Interviewer: The target is a predicted nucleotidyltransferase from Bacillota. The site combines a helical face, neighbouring strands and loops, and a mix of acidic and hydrophobic side chains.

The target sequence is: MCRKSEFNIIIEQMKKIYEKAFGENLVRIFLYGSYARGDYNEFSDIDLAAIAKGDRITLQKILEEVWDEAADLGLEYDTIISPTVIPFDEFERYKEILPYYRNIEAEGVVISA

The starting design, an 80-residue minibinder, is: QKKVFTFEEARARRLLKMSLRYLRKAKERFRKKGNPDRELIRLAEALLAISDEDIDNMSNEEVDRLFRESMNLSREMARQ

This is the structural model for those sequences.
Amino acid sequence: MCRKSEFNIIIEQMKKIYEKAFGENLVRIFLYGSYARGDYNEFSDIDLAAIAKGDRITLQKILEEVWDEAADLGLEYDTIISPTVIPFDEFERYKEILPYYRNIEAEGVVISA
Amino acid sequence: QKKVFTFEEARARRLLKMSLRYLRKAKERFRKKGNPDRELIRLAEALLAISDEDIDNMSNEEVDRLFRESMNLSREMARQ
Repeated sequence: MCRKSEFNIIIEQMKKIYEKAFGENLVRIFLYGSYARGDYNEFSDIDLAAIAKGDRITLQKILEEVWDEAADLGLEYDTIISPTVIPFDEFERYKEILPYYRNIEAEGVVISA
Repeated sequence: QKKVFTFEEARARRLLKMSLRYLRKAKERFRKKGNPDRELIRLAEALLAISDEDIDNMSNEEVDRLFRESMNLSREMARQ
């Protein structure tokens, strides 16, 4: 479980990791789940979703690089970081329909610029 | 052979896959310590033998159990 100061460091490092991985295709990064709601506990993962331009297959391949770096970061701070990526066109098309995307839109905290 | 997962089932499987990456890195650091407990290394290697296909074919209960085992082991290795 990380402290508040460590959480802020993790978030800033994850922004850099996502920016490096997706570059100009990166649209937005959401924090969601228990850390966004404030009901996390000692075993909660840090849930992140990037919205990025590109097709799902290509974005999932790039996500593997993000997972590798997130695992190093999570080990350093003794917390699991659970990054995912959603294609921009899919998010825009389905954000009012699919419960998962609606929840991200409604309760997510934007952490990107 | 392909299964359709709910969002929560897919998320749980992603978490297990992430936890195994975490465990692999924890094991690598642990092995470099001066007198690493070889039983912990053996346990980690057993978990790390689990494939993506194995995870996709597991029950949800088994996925959740293995996630906890992987995380507990990673933390034990980090503490020593």

How do they meet?

Designer: Binder helix 1 runs along the target's W67, A71 and L75, while helix 4 reaches its D78 and I80. Every structure and binding effect discussed here is computed, not measured. Each variant is built from and compared with the best design so far, the reference.

Interviewer: What does F7Y+R11K+R21V do? In binder helix 1, F7 rests against target Y100, R11 forms salt bridges with target D45 and D47, and R21 pairs with target E64 while touching W67.

Designer: It scores above the start and becomes the reference. Y7 and K11 keep the same partners, while V21 gives up the salt bridge and lies against target W67 and A71. A compact hydrophobic residue may suit that patch, but no single change can take the credit.

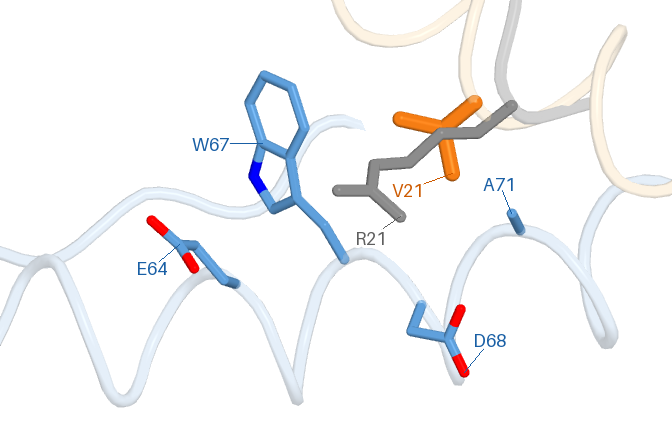
R21V near target E64, W67, D68 and A71, with the old side chain gray, the new one orange and target residues blue. In every panel, a dashed line is a polar contact in that particular model; the description keeps to bonds found in a majority of the models.

Interviewer: Binder K17, also in helix 1, leans on target W67. What about K17L?

Designer: Predicted binding is reduced. Leucine still touches W67, so the contacts do not explain the drop.

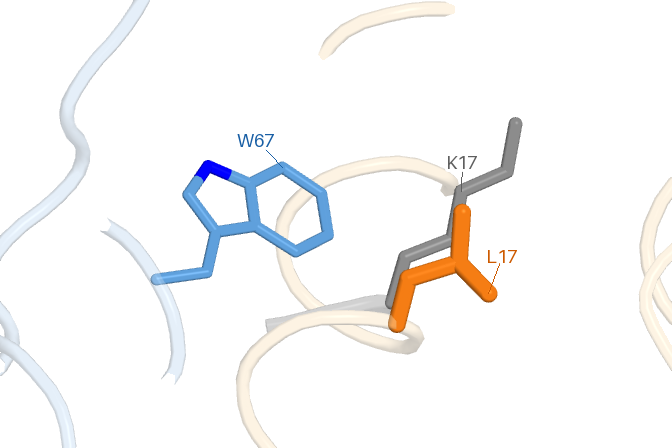
K17L beside target W67.

Interviewer: And K11I+L15V? Binder K11 pairs with target D45 and D47, and L15 touches that same D45.

Designer: The pair is predicted to be deleterious. V15 keeps its contact, but I11 meets target Y32 instead of the acids, and binder R14 and R17's forerunner K17 leave target W67. Losing the salt bridges plausibly outweighs some new contacts made by binder Y7.

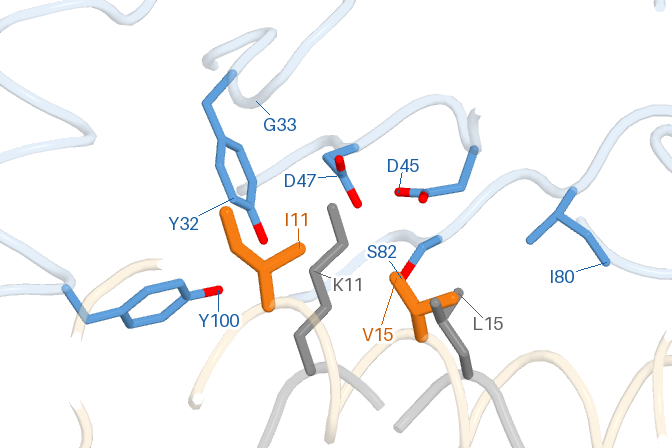
K11I+L15V with target Y32, D45 and D47.

Interviewer: In helix 1, R14 hydrogen-bonds to target Y32 and S82 and touches W67 and T84. Binder M18 covers target W67, A70 and A71. How does R14E+M18G fare?

Designer: It scores far below the reference. E14 lies against target Y100 instead, and G18 only grazes W67. Glycine removes hydrophobic bulk, and glutamate brings negative charge to an acidic site, so either could be responsible.

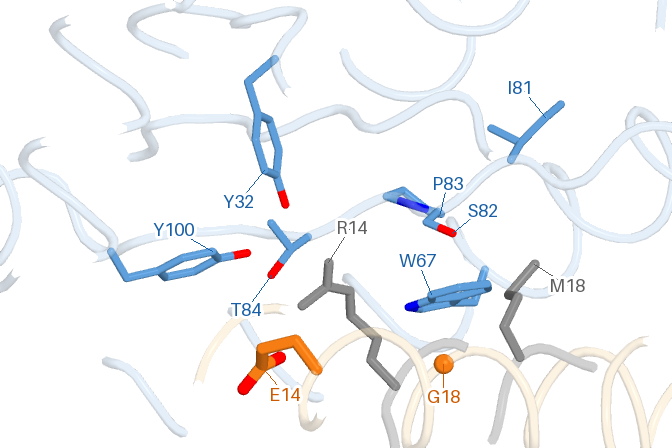
R14E+M18G with target Y32, W67, S82, T84 and Y100.

Interviewer: What if K11Q alone replaces the binder lysine that pairs with target D45 and D47?

Designer: That is predicted to weaken binding. Glutamine forms neither salt bridge and merely brushes target Y32, S82 and Y100, while binder L15 loses target D45. Polarity alone seems insufficient here, probably because the aspartates favor a positive partner.

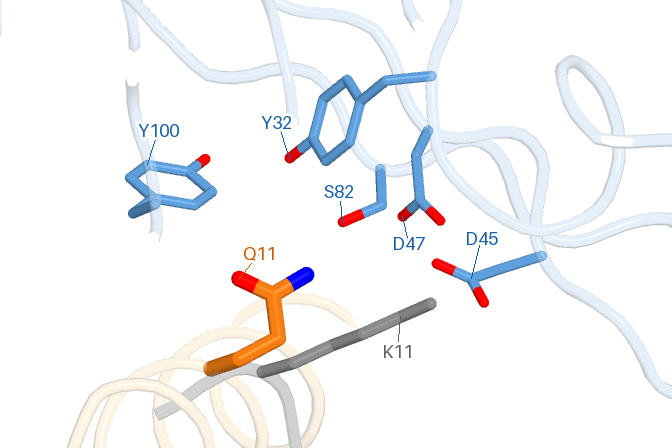
K11Q among target Y32, D45, D47, S82 and Y100.

Interviewer: Binder K17 touches target W67, while binder A78, in helix 4, has no lasting contact. What comes of K17R+A78M?

Designer: Predicted binding is greatly improved, and this becomes the reference. R17 stays on W67, and M78 reaches target L75. Methionine may extend the hydrophobic interface, and arginine's flat charged end may suit the tryptophan ring, though their contributions cannot be separated.

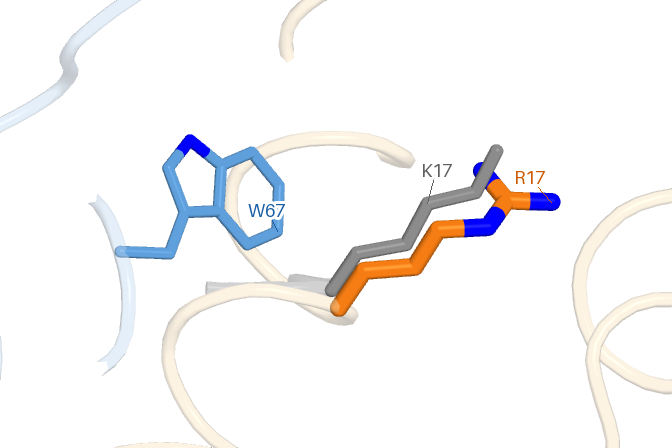
K17R beside target W67.

Interviewer: Binder F67, in helix 4, sits against target I80. What does F67I do?

Designer: It is predicted to be severely damaging. I67 makes no consistent target contact, although binder Y22 and M71 now touch I80. The long aromatic side chain probably offers reach, or support for the helices, that isoleucine cannot match.

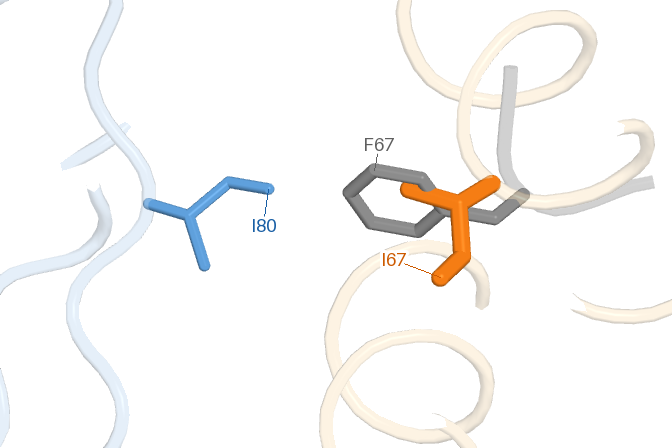
F67I near target I80.

Interviewer: How about R14H+R17W+V21I? All three binder residues touch target W67. R14 also meets target T84 and hydrogen-bonds to S82, and V21 meets target A71.

Designer: Predicted binding is sharply reduced. W17 remains on W67, but H14 only skims S82, and I21 hardly reaches A71. Binder M18 also loses target W67 and P83. Together the new shapes seem to disrupt the fit around the target tryptophan.

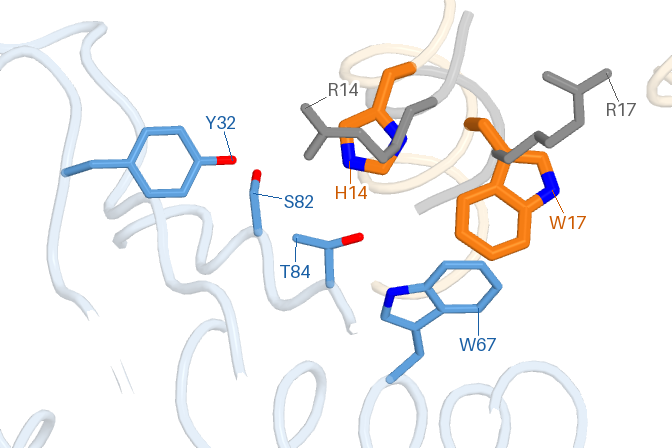
R14H+R17W with target Y32, W67, S82 and T84.

Interviewer: Binder Y7 contacts target Y100, and binder R75, in helix 4, forms a salt bridge with target D78. What happens with Y7M+R75G?

Designer: This variant scores below the reference. M7 keeps Y100 and adds target P99, whereas G75 loses touch with the target. The missing salt bridge or glycine's tendency to loosen helices could explain it, though Y7M may contribute.

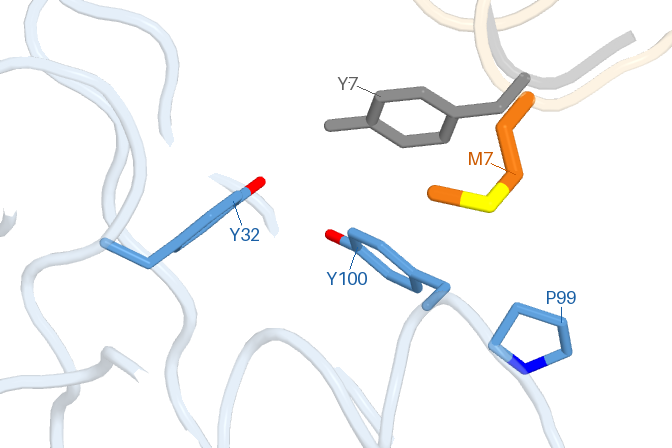
Y7M with target Y32, P99 and Y100.

Interviewer: Binder M18 currently lies against target W67 and P83. What about M18I?

Designer: It is predicted to be beneficial and is carried into the reference. I18 touches target W67 and S82. A shorter, branched hydrophobic side chain may fit between the target's helix and strand with less flexibility to lose than methionine.

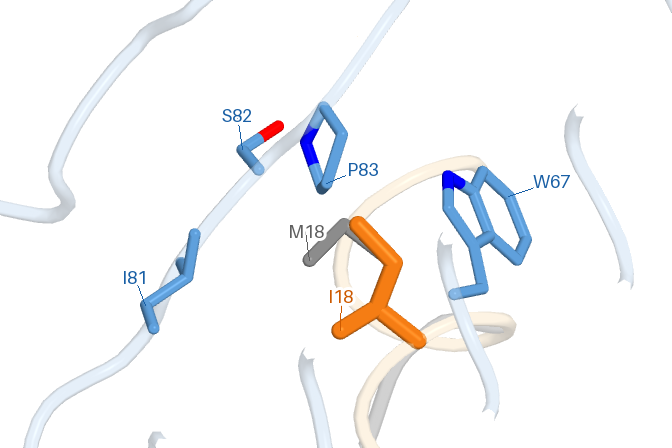
M18I with target W67, I81, S82 and P83.

Interviewer: And I18M+A26L? Binder I18 meets target W67 and S82, while A26, further along helix 1, touches target L75.

Designer: Together they are predicted to weaken binding greatly. M18 contacts target W67, A70, A71 and P83, but L26 scarcely meets L75. In helix 4, binder R75 loses target D78, and binder M78 loses L75. Restoring methionine undoes the previous gain, and the larger drop suggests that leucine also crowds a spot where alanine fits.

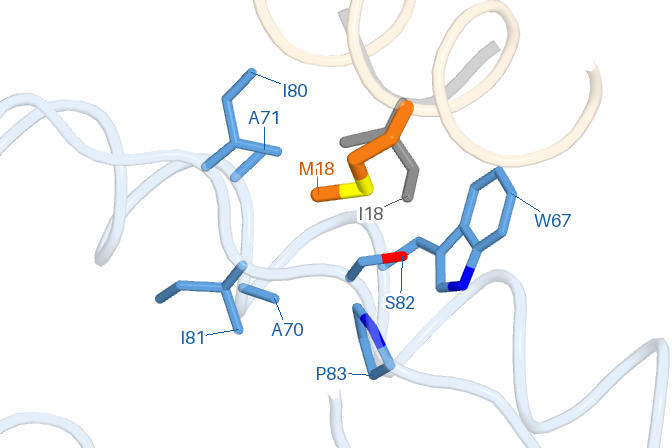
I18M with target W67, A70, A71, S82 and P83.

Interviewer: Binder Y22, in helix 1, lies over target A71, G74 and L75 and hydrogen-bonds to the backbone of T79 and I81. How does Y22Q do?

Designer: Predicted binding is reduced. Q22 keeps those helix contacts and the bond to T79, but loses the bond to I81. Tyrosine's rigid ring probably spans the distance from helix to strand better.

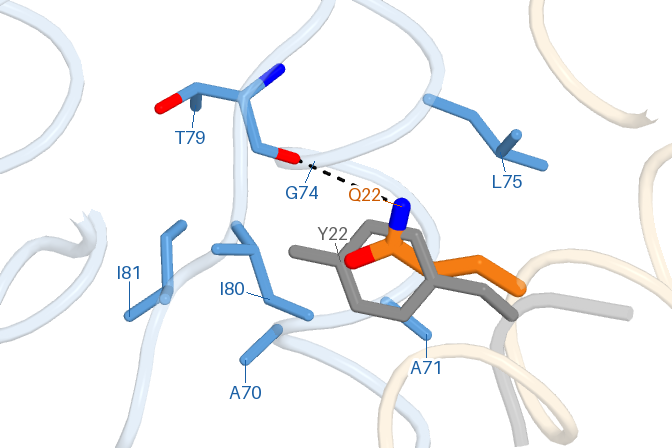
Y22Q with target A71, G74, L75, T79 and I81.

Interviewer: What of Y7V+S74I? Binder Y7 rests on target Y100, and S74, in helix 4, just brushes target L75.

Designer: The pair is predicted to be neutral, so the reference stays. V7 still meets Y100, and I74 remains at the fringe of L75. Both positions seem permissive, unless opposing effects cancel.

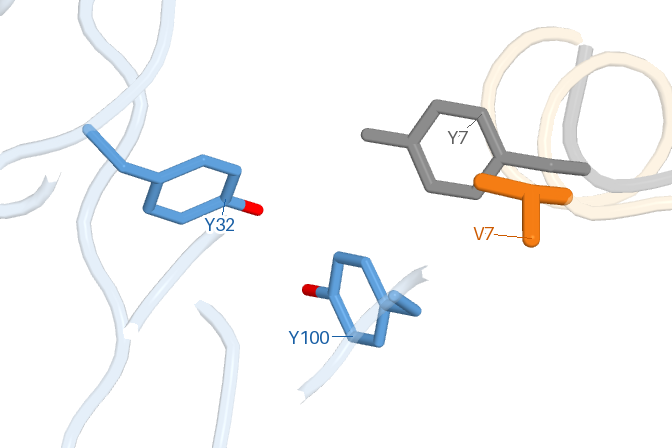
Y7V near target Y32 and Y100.

Interviewer: Consider K11R+I18F+K25Y. Binder K11 pairs with target D45 and D47, I18 touches target W67 and S82, and K25, in helix 1, forms salt bridges with target D68 and D72.

Designer: It scores far below the reference, and the binder shifts on the target. R11 leaves the acids for target Y100, F18 adds target P83, and Y25 hydrogen-bonds to D68 without the salt bridges. Binder R14 loses its partners and approaches the like-charged target R56. Lost charge pairing and added bulk are both plausible causes.

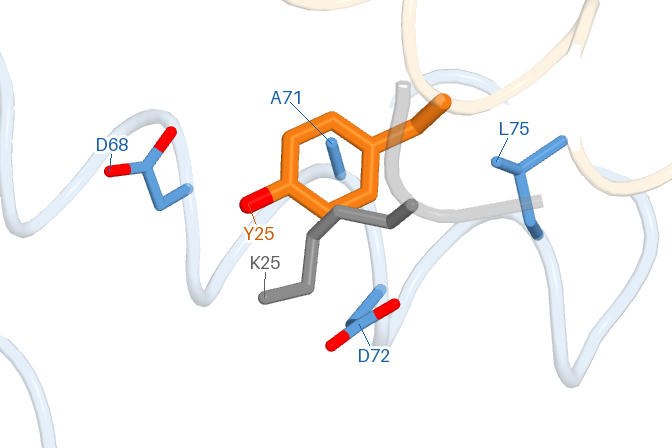
K25Y with target D68, A71, D72 and L75.

Interviewer: And R14S+K25Y+R29N? Binder R14 engages target W67, S82 and T84, K25 pairs with target D68 and D72, and R29, also in helix 1, pairs with that D72.

Designer: This is predicted to be highly deleterious. The binder cannot be placed reliably, so there are no new contacts to describe. Removing so much positive charge opposite an acidic surface is a likely reason.

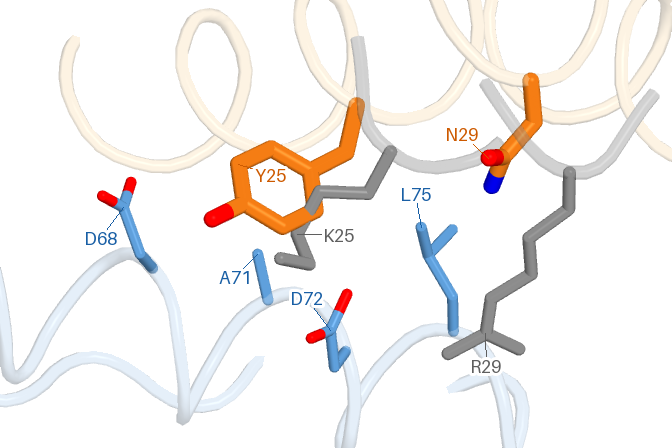
K25Y+R29N with target D68, A71, D72 and L75.

Interviewer: What about V21R+Y22N+G34P? Binder V21 touches target W67 and A71, Y22 links the target's helix to the backbone of T79 and I81, and G34, in a binder loop, has no regular partner.

Designer: Predicted binding is much reduced. R21 keeps only W67, N22 touches target A71 and L75 without the backbone hydrogen bonds, and P34 stays out of contact. Binder R24 also loses its salt bridge to target D68. The central losses may explain this, though proline could affect the loop.

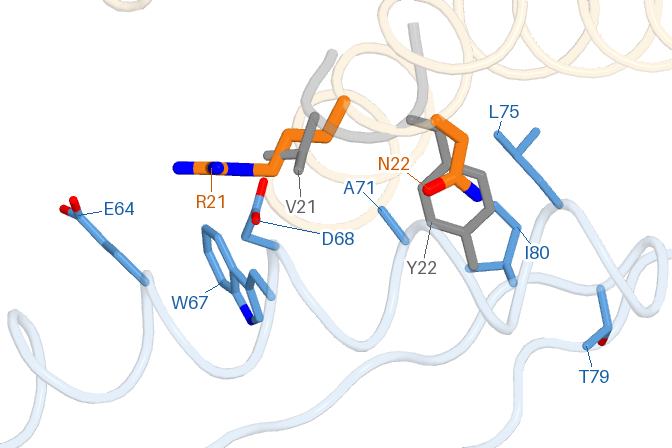
V21R+Y22N with target W67, D68, A71, L75 and T79.

Interviewer: Binder I18 and V21 share target W67, and touch its S82 and A71 respectively. How does I18M+V21Y fare?

Designer: It is predicted to be very damaging. M18 touches only W67, while Y21 meets W67 and target D68 but leaves A71. Beyond the cost of restoring methionine, tyrosine may be too large for valine's place.

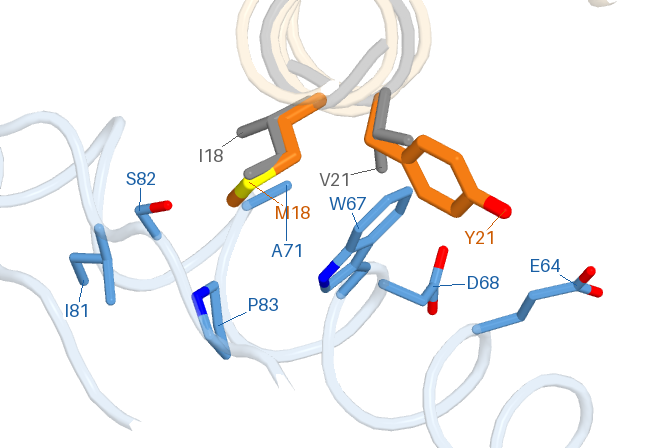
I18M+V21Y with target W67, D68, A71 and S82.

Interviewer: And V21Y+K27L? Binder V21 sits against target W67 and A71, while K27, on the same helix, makes no persistent target contact.

Designer: That scores far below the reference. Y21 retains only A71, binder Y7 loses target Y100, and binder K11 loses target D45 and D47. L27 still has no partner. With V21Y common to both of these large drops, bulk at position 21 is the likelier cause, although it never appears alone.

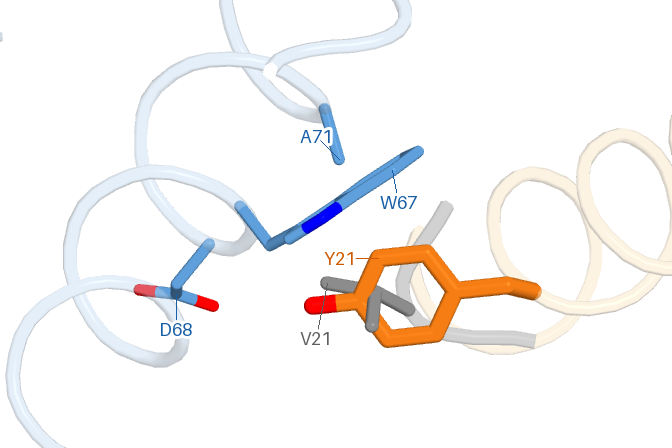
V21Y with target W67, D68 and A71.

Interviewer: Which design is best overall?

Designer: The one carrying F7Y+R11K+K17R+M18I+R21V+A78M. It scores far above the start, and its interface is predicted with confidence.

Its sequence is: QKKVFTYEEAKARRLLRISLVYLRKAKERFRKKGNPDRELIRLAEALLAISDEDIDNMSNEEVDRLFRESMNLSREMMRQ

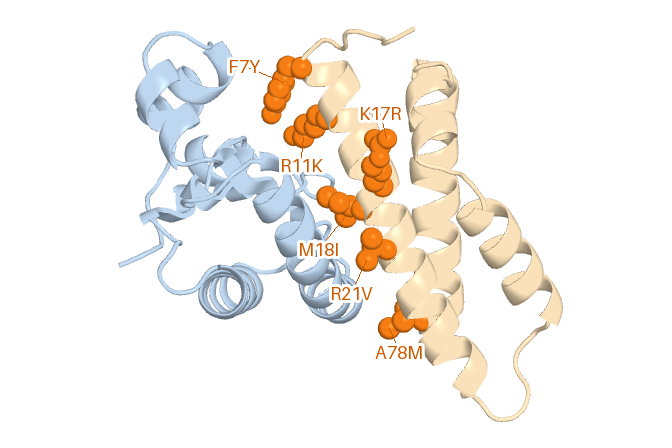
The whole final complex, with the target pale blue, the binder pale orange and side chains that differ from the start as orange spheres.

Interviewer: What does this target want from a binder?

Designer: The predictions favor a closely fitted hydrophobic centre flanked by positive charge. On binder helix 1, that means compact I18 and V21 against target W67, with R14 and R17 alongside, Y22 reaching the target backbone, and small A26 beside target L75. Binder K11 meets target D45 and D47, while binder R24, K25 and R29 face target D68 and D72.

On helix 4, they favor aromatic F67 against target I80, with R75 opposite target D78 and a long hydrophobic M78 on target L75. Binder positions 7 and 74 appear more forgiving.

The predictions argue against removing the positive charges, shortening binder Y22 or F67, and adding bulk at binder positions 18, 21 or 26, though the evidence on bulk comes from combined changes.